# Mutating a nanobody against a Bacillota acylphosphatase

The target is an acylphosphatase from Bacillota, a small enzyme that hydrolyzes acyl phosphates. The site is a helical surface bearing phenylalanines and arginines, bordered by loops.

Target sequence: MITLQLNVYGFVQGVGFRFFTQRLADSYGDLTGFVKNEMDGSVTIEVRGPKQSVMKFVEDVKRSPAPSGHVDRVSITEIVDEKSYNGFKVIGY

The binder is a 122-residue nanobody (VHH), starting from: QVQLQESGGGLVQAGGSLRLSCAVSGSTFIFDFMGWYRQAPGKQREFVASISKSGKAGYRDSVKGRFTISRDNAKNTVYLQMNSLKPEDTAVYYCNAIRYLRPGSGRPNNYWGQGTQVTVSS

All structures and outcomes here are computed predictions, not measurements. Numbering is sequential along each chain and follows no antibody scheme.

In the starting model, binder Phe33 in CDR1 rests against target Phe19, Phe20 and Arg23. In CDR2, Ser50 meets target Phe19 and Lys56 meets target Arg23. In CDR3, Ile98 and Pro108 lie against target Pro67, with Ile98 also reaching target Phe20. Framework Phe47 forms a backbone hydrogen bond with target Gly14, and framework Asp61 forms a salt bridge with target Arg18.

## Trial 1: phenylalanine 33 to lysine

Lysine at this CDR1 position gives a large predicted loss. The original ring contacts target Phe19, Phe20 and Arg23, whereas the variant cannot be placed reliably. A positive charge probably suits neither the aromatic rings nor the arginine. Binder Phe33 stays.

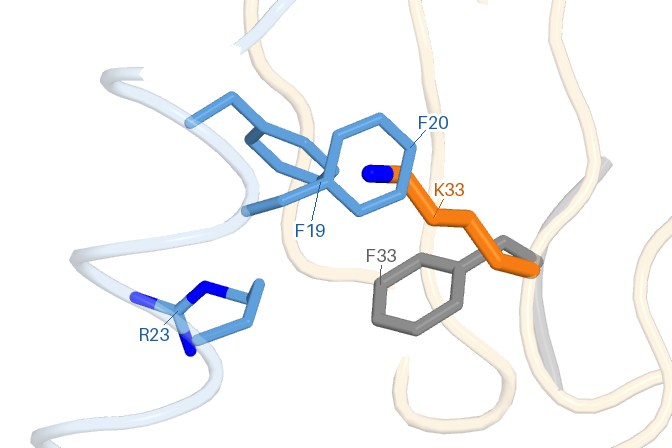
Phenylalanine 33 to lysine is laid onto the earlier pose, with the old side chain gray, the new one orange, and target Phe19, Phe20 and Arg23 blue. Dashes in these pictures mark polar contacts in a single prediction; only those that persist from model to model count as bonds in the text.

## Trial 2: serine 50 to arginine and isoleucine 98 to leucine

This pair of CDR2 and CDR3 mutations ranks far worse and is dropped. Binder Ser50 originally meets target Phe19, and Ile98 spans target Phe20 and Pro67, but the variant's orientation is uncertain. Arginine may crowd the Phe19 ring, or leucine's different branching may spoil the CDR3 fit.

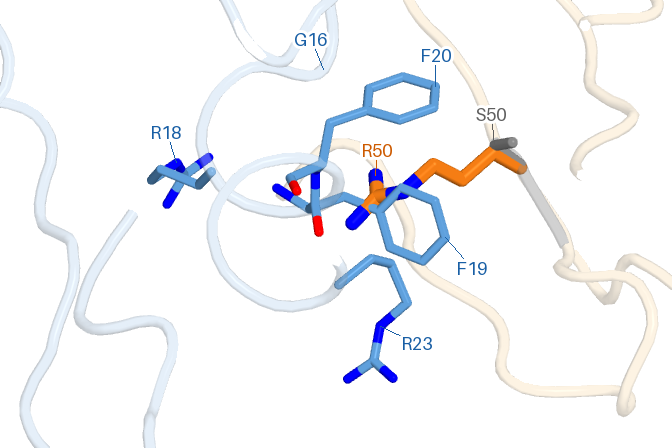
Serine 50 to arginine is overlaid on the earlier pose near target Arg18, Phe19 and Phe20.

## Trial 3: isoleucine 51 to lysine and lysine 56 to tyrosine

Computed binding is essentially unchanged by these CDR2 mutations. Binder position 51 gives up a marginal contact with target Phe19, while Tyr56 lies against target Arg23 as lysine does. An aromatic face can plausibly stand in for lysine's hydrocarbon stem. The starting sequence remains the best design so far.

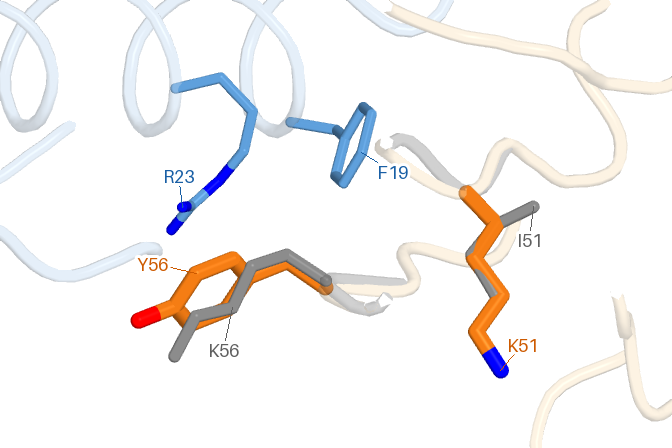
Lysine 56 to tyrosine and isoleucine 51 to lysine appear with target Phe19 and Arg23.

## Trial 4: glycine 58 to valine and proline 108 to tryptophan

Together these mutations are expected to reduce affinity sharply, and neither is kept. Gly58 in CDR2 grazes target Phe19, and Pro108 in CDR3 rests on target Pro67. No dependable arrangement emerges afterward. Both mutations add bulk and alter backbone preferences, so either could distort its loop.

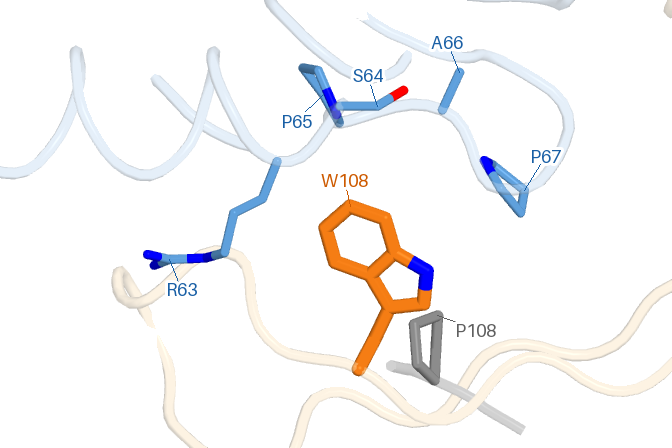
Proline 108 to tryptophan is shown beside the target stretch from Arg63 to Pro67.

## Trial 5: lysine 56 to arginine

With arginine here in CDR2, computed binding goes down steeply. Binder Lys56 lies along target Arg23, but the variant's contacts cannot be trusted. The charge is conserved, so the broader guanidinium group may be at fault, although tyrosine's apparent tolerance argues against bulk alone. Lysine stays.

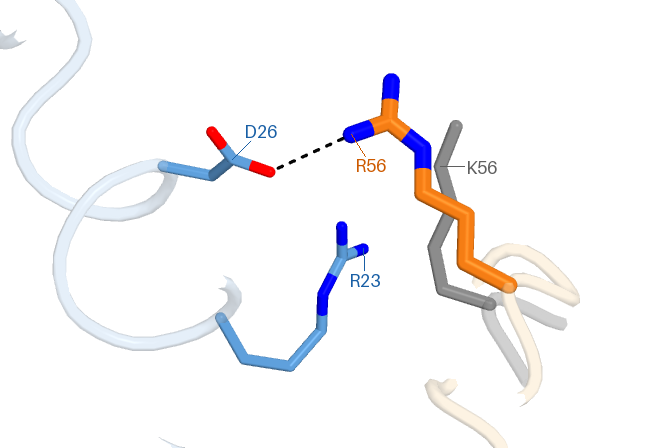
Lysine 56 to arginine is drawn with target Arg23 and Asp26.

## Trial 6: phenylalanine 33 to leucine and isoleucine 51 to methionine

These mutations bring a large predicted loss and are set aside. Binder Phe33 contacts target Phe19, Phe20 and Arg23, while binder Ile51 only brushes Phe19. Both replacements remain hydrophobic, yet the complex becomes poorly defined. Altered shape may matter, but the two effects cannot be separated.

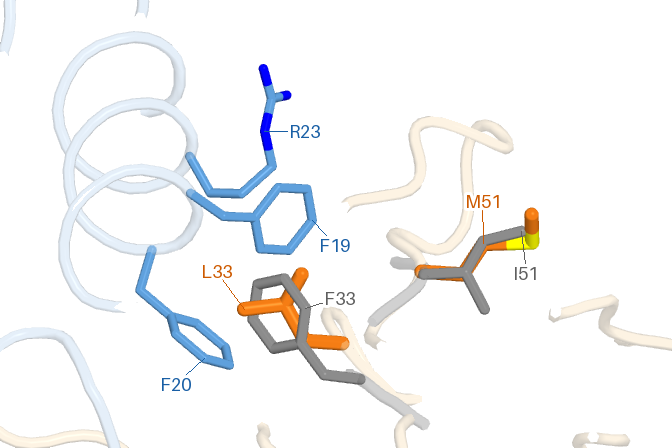
Phenylalanine 33 to leucine and isoleucine 51 to methionine appear with target Phe19, Phe20 and Arg23.

## Trial 7: serine 52 to lysine and isoleucine 98 to glutamine

This combination is expected to hurt considerably and is not retained. Ser52 in CDR2 skims target Phe19, and Ile98 in CDR3 covers target Phe20 and Pro67. The variant has no reliable placement. A long charged chain or a polar amide could each be costly against these nonpolar rings.

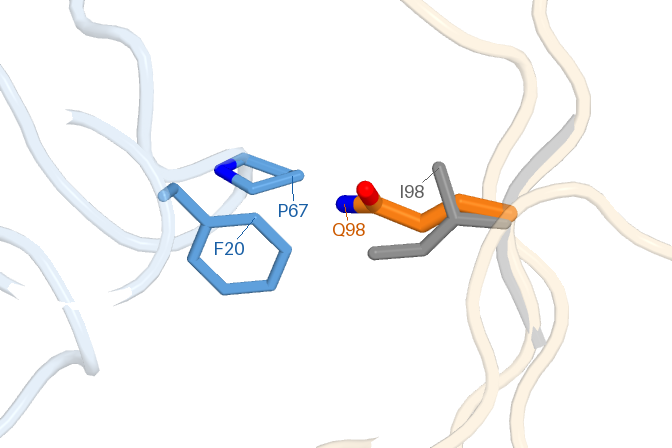
Isoleucine 98 to glutamine is laid onto the earlier pose beside target Phe20 and Pro67.

## Trial 8: alanine 57 to leucine

Leucine at this CDR2 position ranks far worse, so alanine stays. Binder Ala57 has only a glancing contact with target Phe19, and the variant's binding geometry is unresolved. That contact does little to explain the loss, though a larger side chain might disturb the loop.

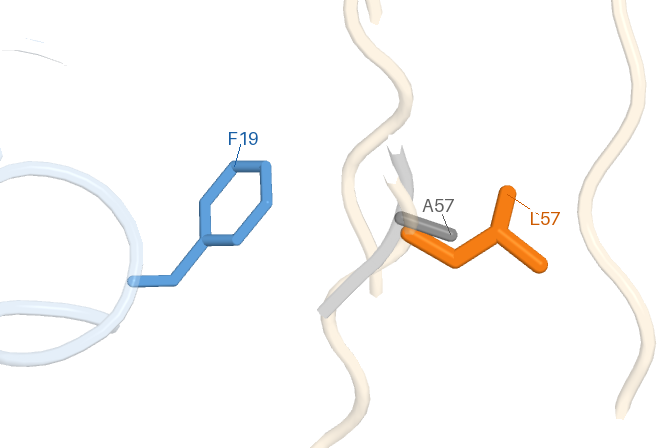
Alanine 57 to leucine is shown with target Phe19.

## Trial 9: phenylalanine 33 to leucine and serine 50 to glycine

The pair yields a predicted gain and becomes the best design so far. Binder Leu33 keeps the contacts with target Phe19, Phe20 and Arg23, while Gly50 touches Phe19 more lightly than serine does. Elsewhere, framework Phe47 now reaches target Phe19, and Leu101 in CDR3 reaches target Arg23.

Removing the serine side chain may let the target ring settle against the framework. Leu33 also appears in the unfavorable pair of trial 6, so its partner mutation seems to matter, but neither mutation here can take sole credit.

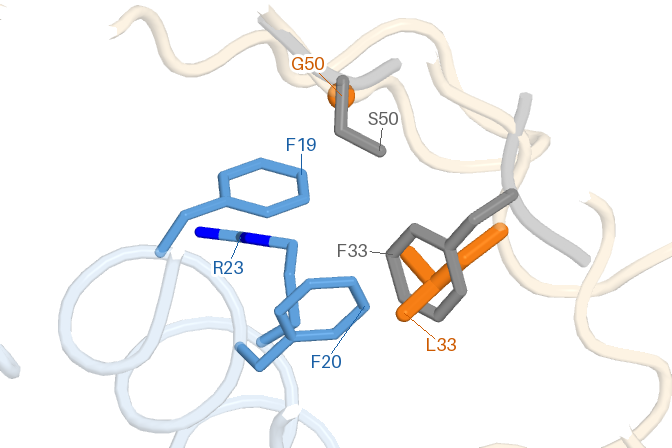
Phenylalanine 33 to leucine and serine 50 to glycine are drawn with target Phe19, Phe20 and Arg23.

## Trial 10: serine 52 to tyrosine

Against the updated design, tyrosine here produces a large predicted loss. Ser52 in CDR2 lightly touches target Phe19 and Arg23, and the variant cannot be positioned with confidence. There may be too little room for a ring. Serine is retained.

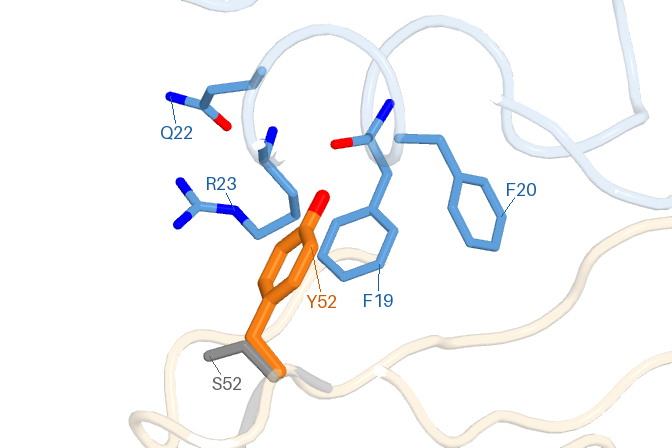
Serine 52 to tyrosine is overlaid on the earlier pose among target Phe19, Phe20, Gln22 and Arg23.

## Trial 11: leucine 33 to glutamate and leucine 101 to tyrosine

Computed binding goes down sharply with these mutations, and both leucines stay. Binder Glu33 still contacts target Phe19, Phe20 and Arg23, but Tyr101 loses leucine's contact with Arg23 and finds no steady replacement. A new salt bridge from binder Lys56 to target Asp26 does not compensate. Burying a carboxylate against aromatic rings is one plausible cost, and the lost CDR3 contact is another.

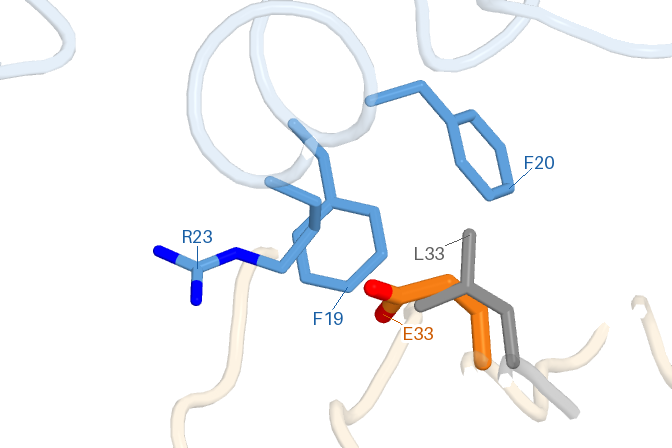
Leucine 33 to glutamate appears with target Phe19, Phe20 and Arg23.

## Trial 12: lysine 56 to aspartate

Reversing this CDR2 charge is expected to reduce affinity greatly. Binder Asp56 stays against target Arg23 and adds a salt bridge to it, but binder Leu101 loses its contact with that arginine. Aspartate may draw Arg23 away from more useful packing, and an exposed ion pair often gains little over solvation by water. Lysine stays.

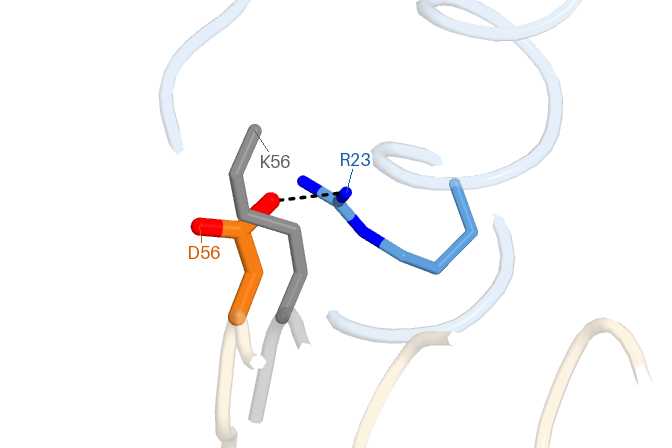
Lysine 56 to aspartate is shown with target Arg23.

## Trial 13: glycine 50 to asparagine and arginine 102 to aspartate

The double mutant ranks far worse and is discarded. Binder Gly50 sits close to target Phe19, and Arg102 in CDR3 lies across target Leu24 and Tyr28. The new interface is too uncertain to read. Asparagine may crowd Phe19, while the short aspartate probably cannot reproduce arginine's packing.

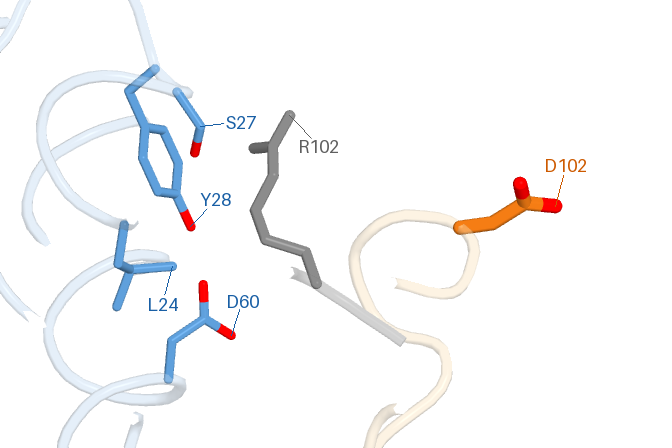
Arginine 102 to aspartate is laid onto the earlier pose near target Leu24, Ser27, Tyr28 and Asp60.

## Trial 14: asparagine 96 to leucine

Leucine at the base of CDR3 is expected to enhance affinity, and it is carried forward. Binder Asn96 only grazes target Pro67, whereas Leu96 sits properly against it. Proline's ring presents a nonpolar surface, so exchanging an amide for a hydrocarbon of similar size probably improves the match without crowding.

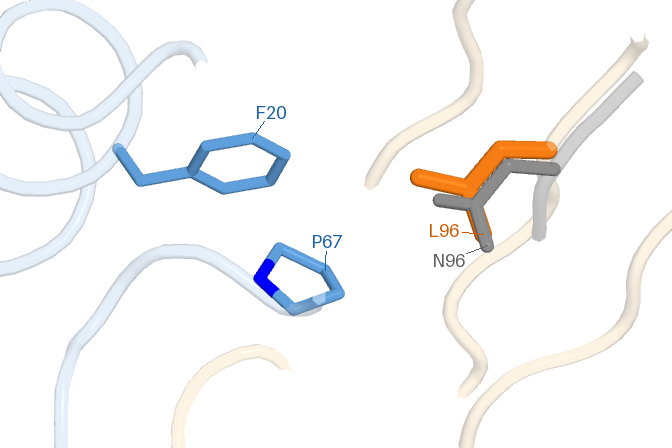
Asparagine 96 to leucine is drawn with target Phe20 and Pro67.

## Trial 15: glycine 58 to asparagine

A large predicted loss follows this CDR2 mutation, so glycine remains. Binder Gly58 brushes target Phe19, and the variant adopts no trustworthy orientation. The position may need glycine's small size or backbone freedom, which would also fit the result for the valine-containing pair in trial 4.

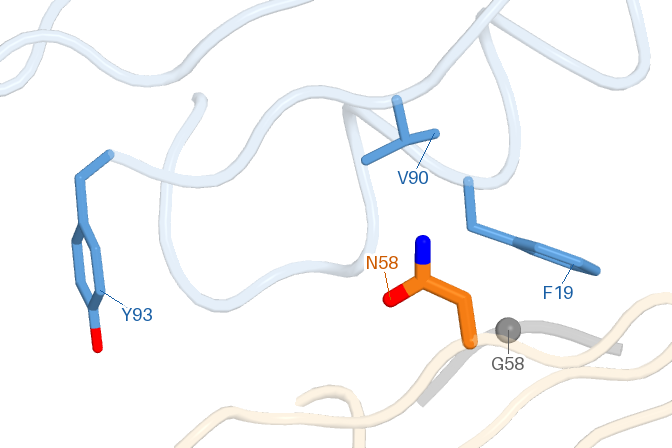
Glycine 58 to asparagine appears with target Phe19, Val90 and Tyr93.

## Trial 16: leucine 101 to phenylalanine

Phenylalanine here in CDR3 ranks about level with the best design so far. Binder Leu101 contacts target Arg23, while the ring also reaches target Phe20, Leu24 and Pro65. However, binder Leu96 loses its packing with target Pro67, as does binder Arg102 with target Leu24 and Tyr28. The gains and losses appear to cancel, and leucine is kept.

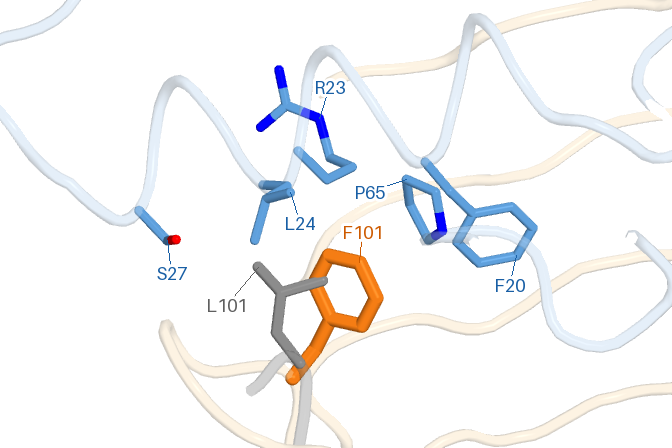
Leucine 101 to phenylalanine is shown among target Phe20, Arg23, Leu24 and Pro65.

## Trial 17: glycine 50 to leucine

This CDR2 mutation is expected to hurt badly and is dropped. Binder Gly50 just touches target Phe19, and with leucine the nanobody cannot be placed reliably. Since even a hydrophobic replacement is disfavored, space is probably the constraint, consistent with the pairs containing arginine or asparagine here.

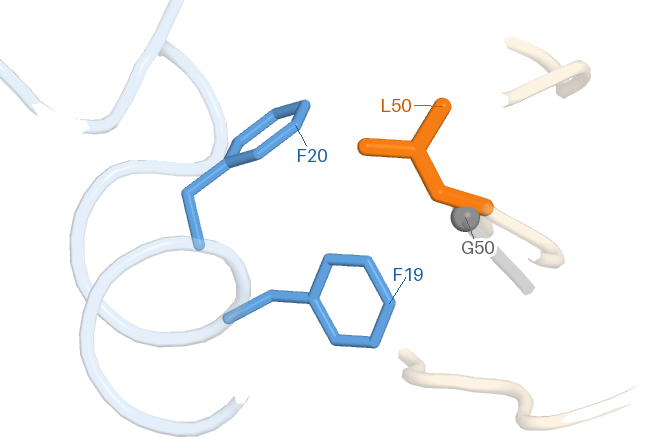
Glycine 50 to leucine is drawn with target Phe19 and Phe20.

## Trial 18: leucine 33 to isoleucine

Computed binding goes up with isoleucine at this CDR1 position, and the mutation is kept. Both binder side chains contact target Phe19, Phe20 and Arg23, so the contacts alone do not explain the gain. Branching nearer the backbone may give a snugger or less mobile fit.

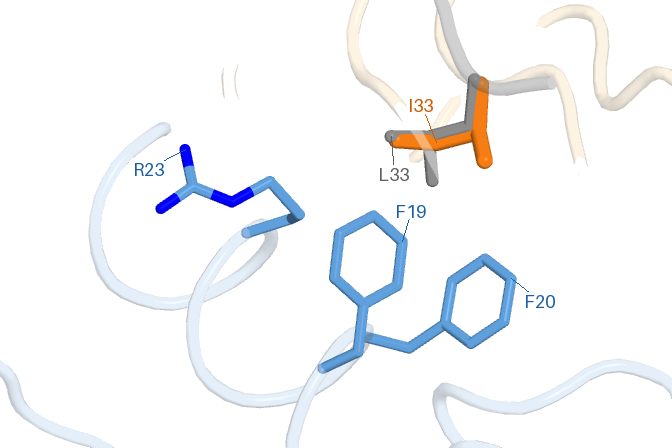
Leucine 33 to isoleucine appears with target Phe19, Phe20 and Arg23.

## The resulting design

The overall best design carries phenylalanine 33 to isoleucine, serine 50 to glycine and asparagine 96 to leucine. It ranks far better than the start, and its interface is predicted with confidence.

Final sequence: QVQLQESGGGLVQAGGSLRLSCAVSGSTFIFDIMGWYRQAPGKQREFVAGISKSGKAGYRDSVKGRFTISRDNAKNTVYLQMNSLKPEDTAVYYCLAIRYLRPGSGRPNNYWGQGTQVTVSS

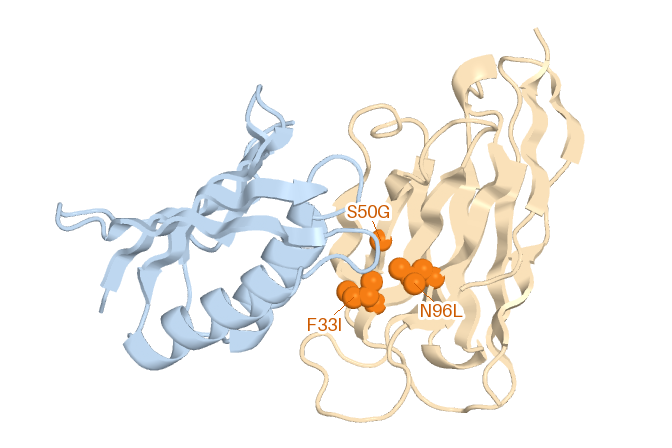
The whole final complex shows the target in pale blue and the binder in pale orange, with side chains that differ from the start as orange spheres.

## What this target wants from a binder

The predictions favor compact hydrophobic side chains against target Phe19, Phe20 and Pro67. Binder Ile33 spans the phenylalanines and target Arg23, Leu96 covers Pro67, and Ile98 bridges Phe20 and Pro67. Near target Phe19, they favor keeping CDR2 small, with glycine at 50 and 58, serine at 52 and alanine at 57.

Further along the helix, the favored model uses long or nonpolar side chains: binder Lys56 and Leu101 against target Arg23, and binder Arg102 across target Leu24 and Tyr28. The framework also takes part, though no trial varies it. Binder Tyr37 and Phe47 hydrogen-bond to the backbone of target Val15 and Gly14, respectively, Phe47 meets target Phe19, and binder Asp61 pairs with target Arg18.

The predictions disfavor enlarging the small CDR2 residues and placing arginine or aspartate at binder position 56. Charge at position 33 also looks unfavorable, although only lysine is tested alone. An added salt bridge or a broader aromatic contact brings no predicted gain in the trials where existing CDR3 packing is lost with it.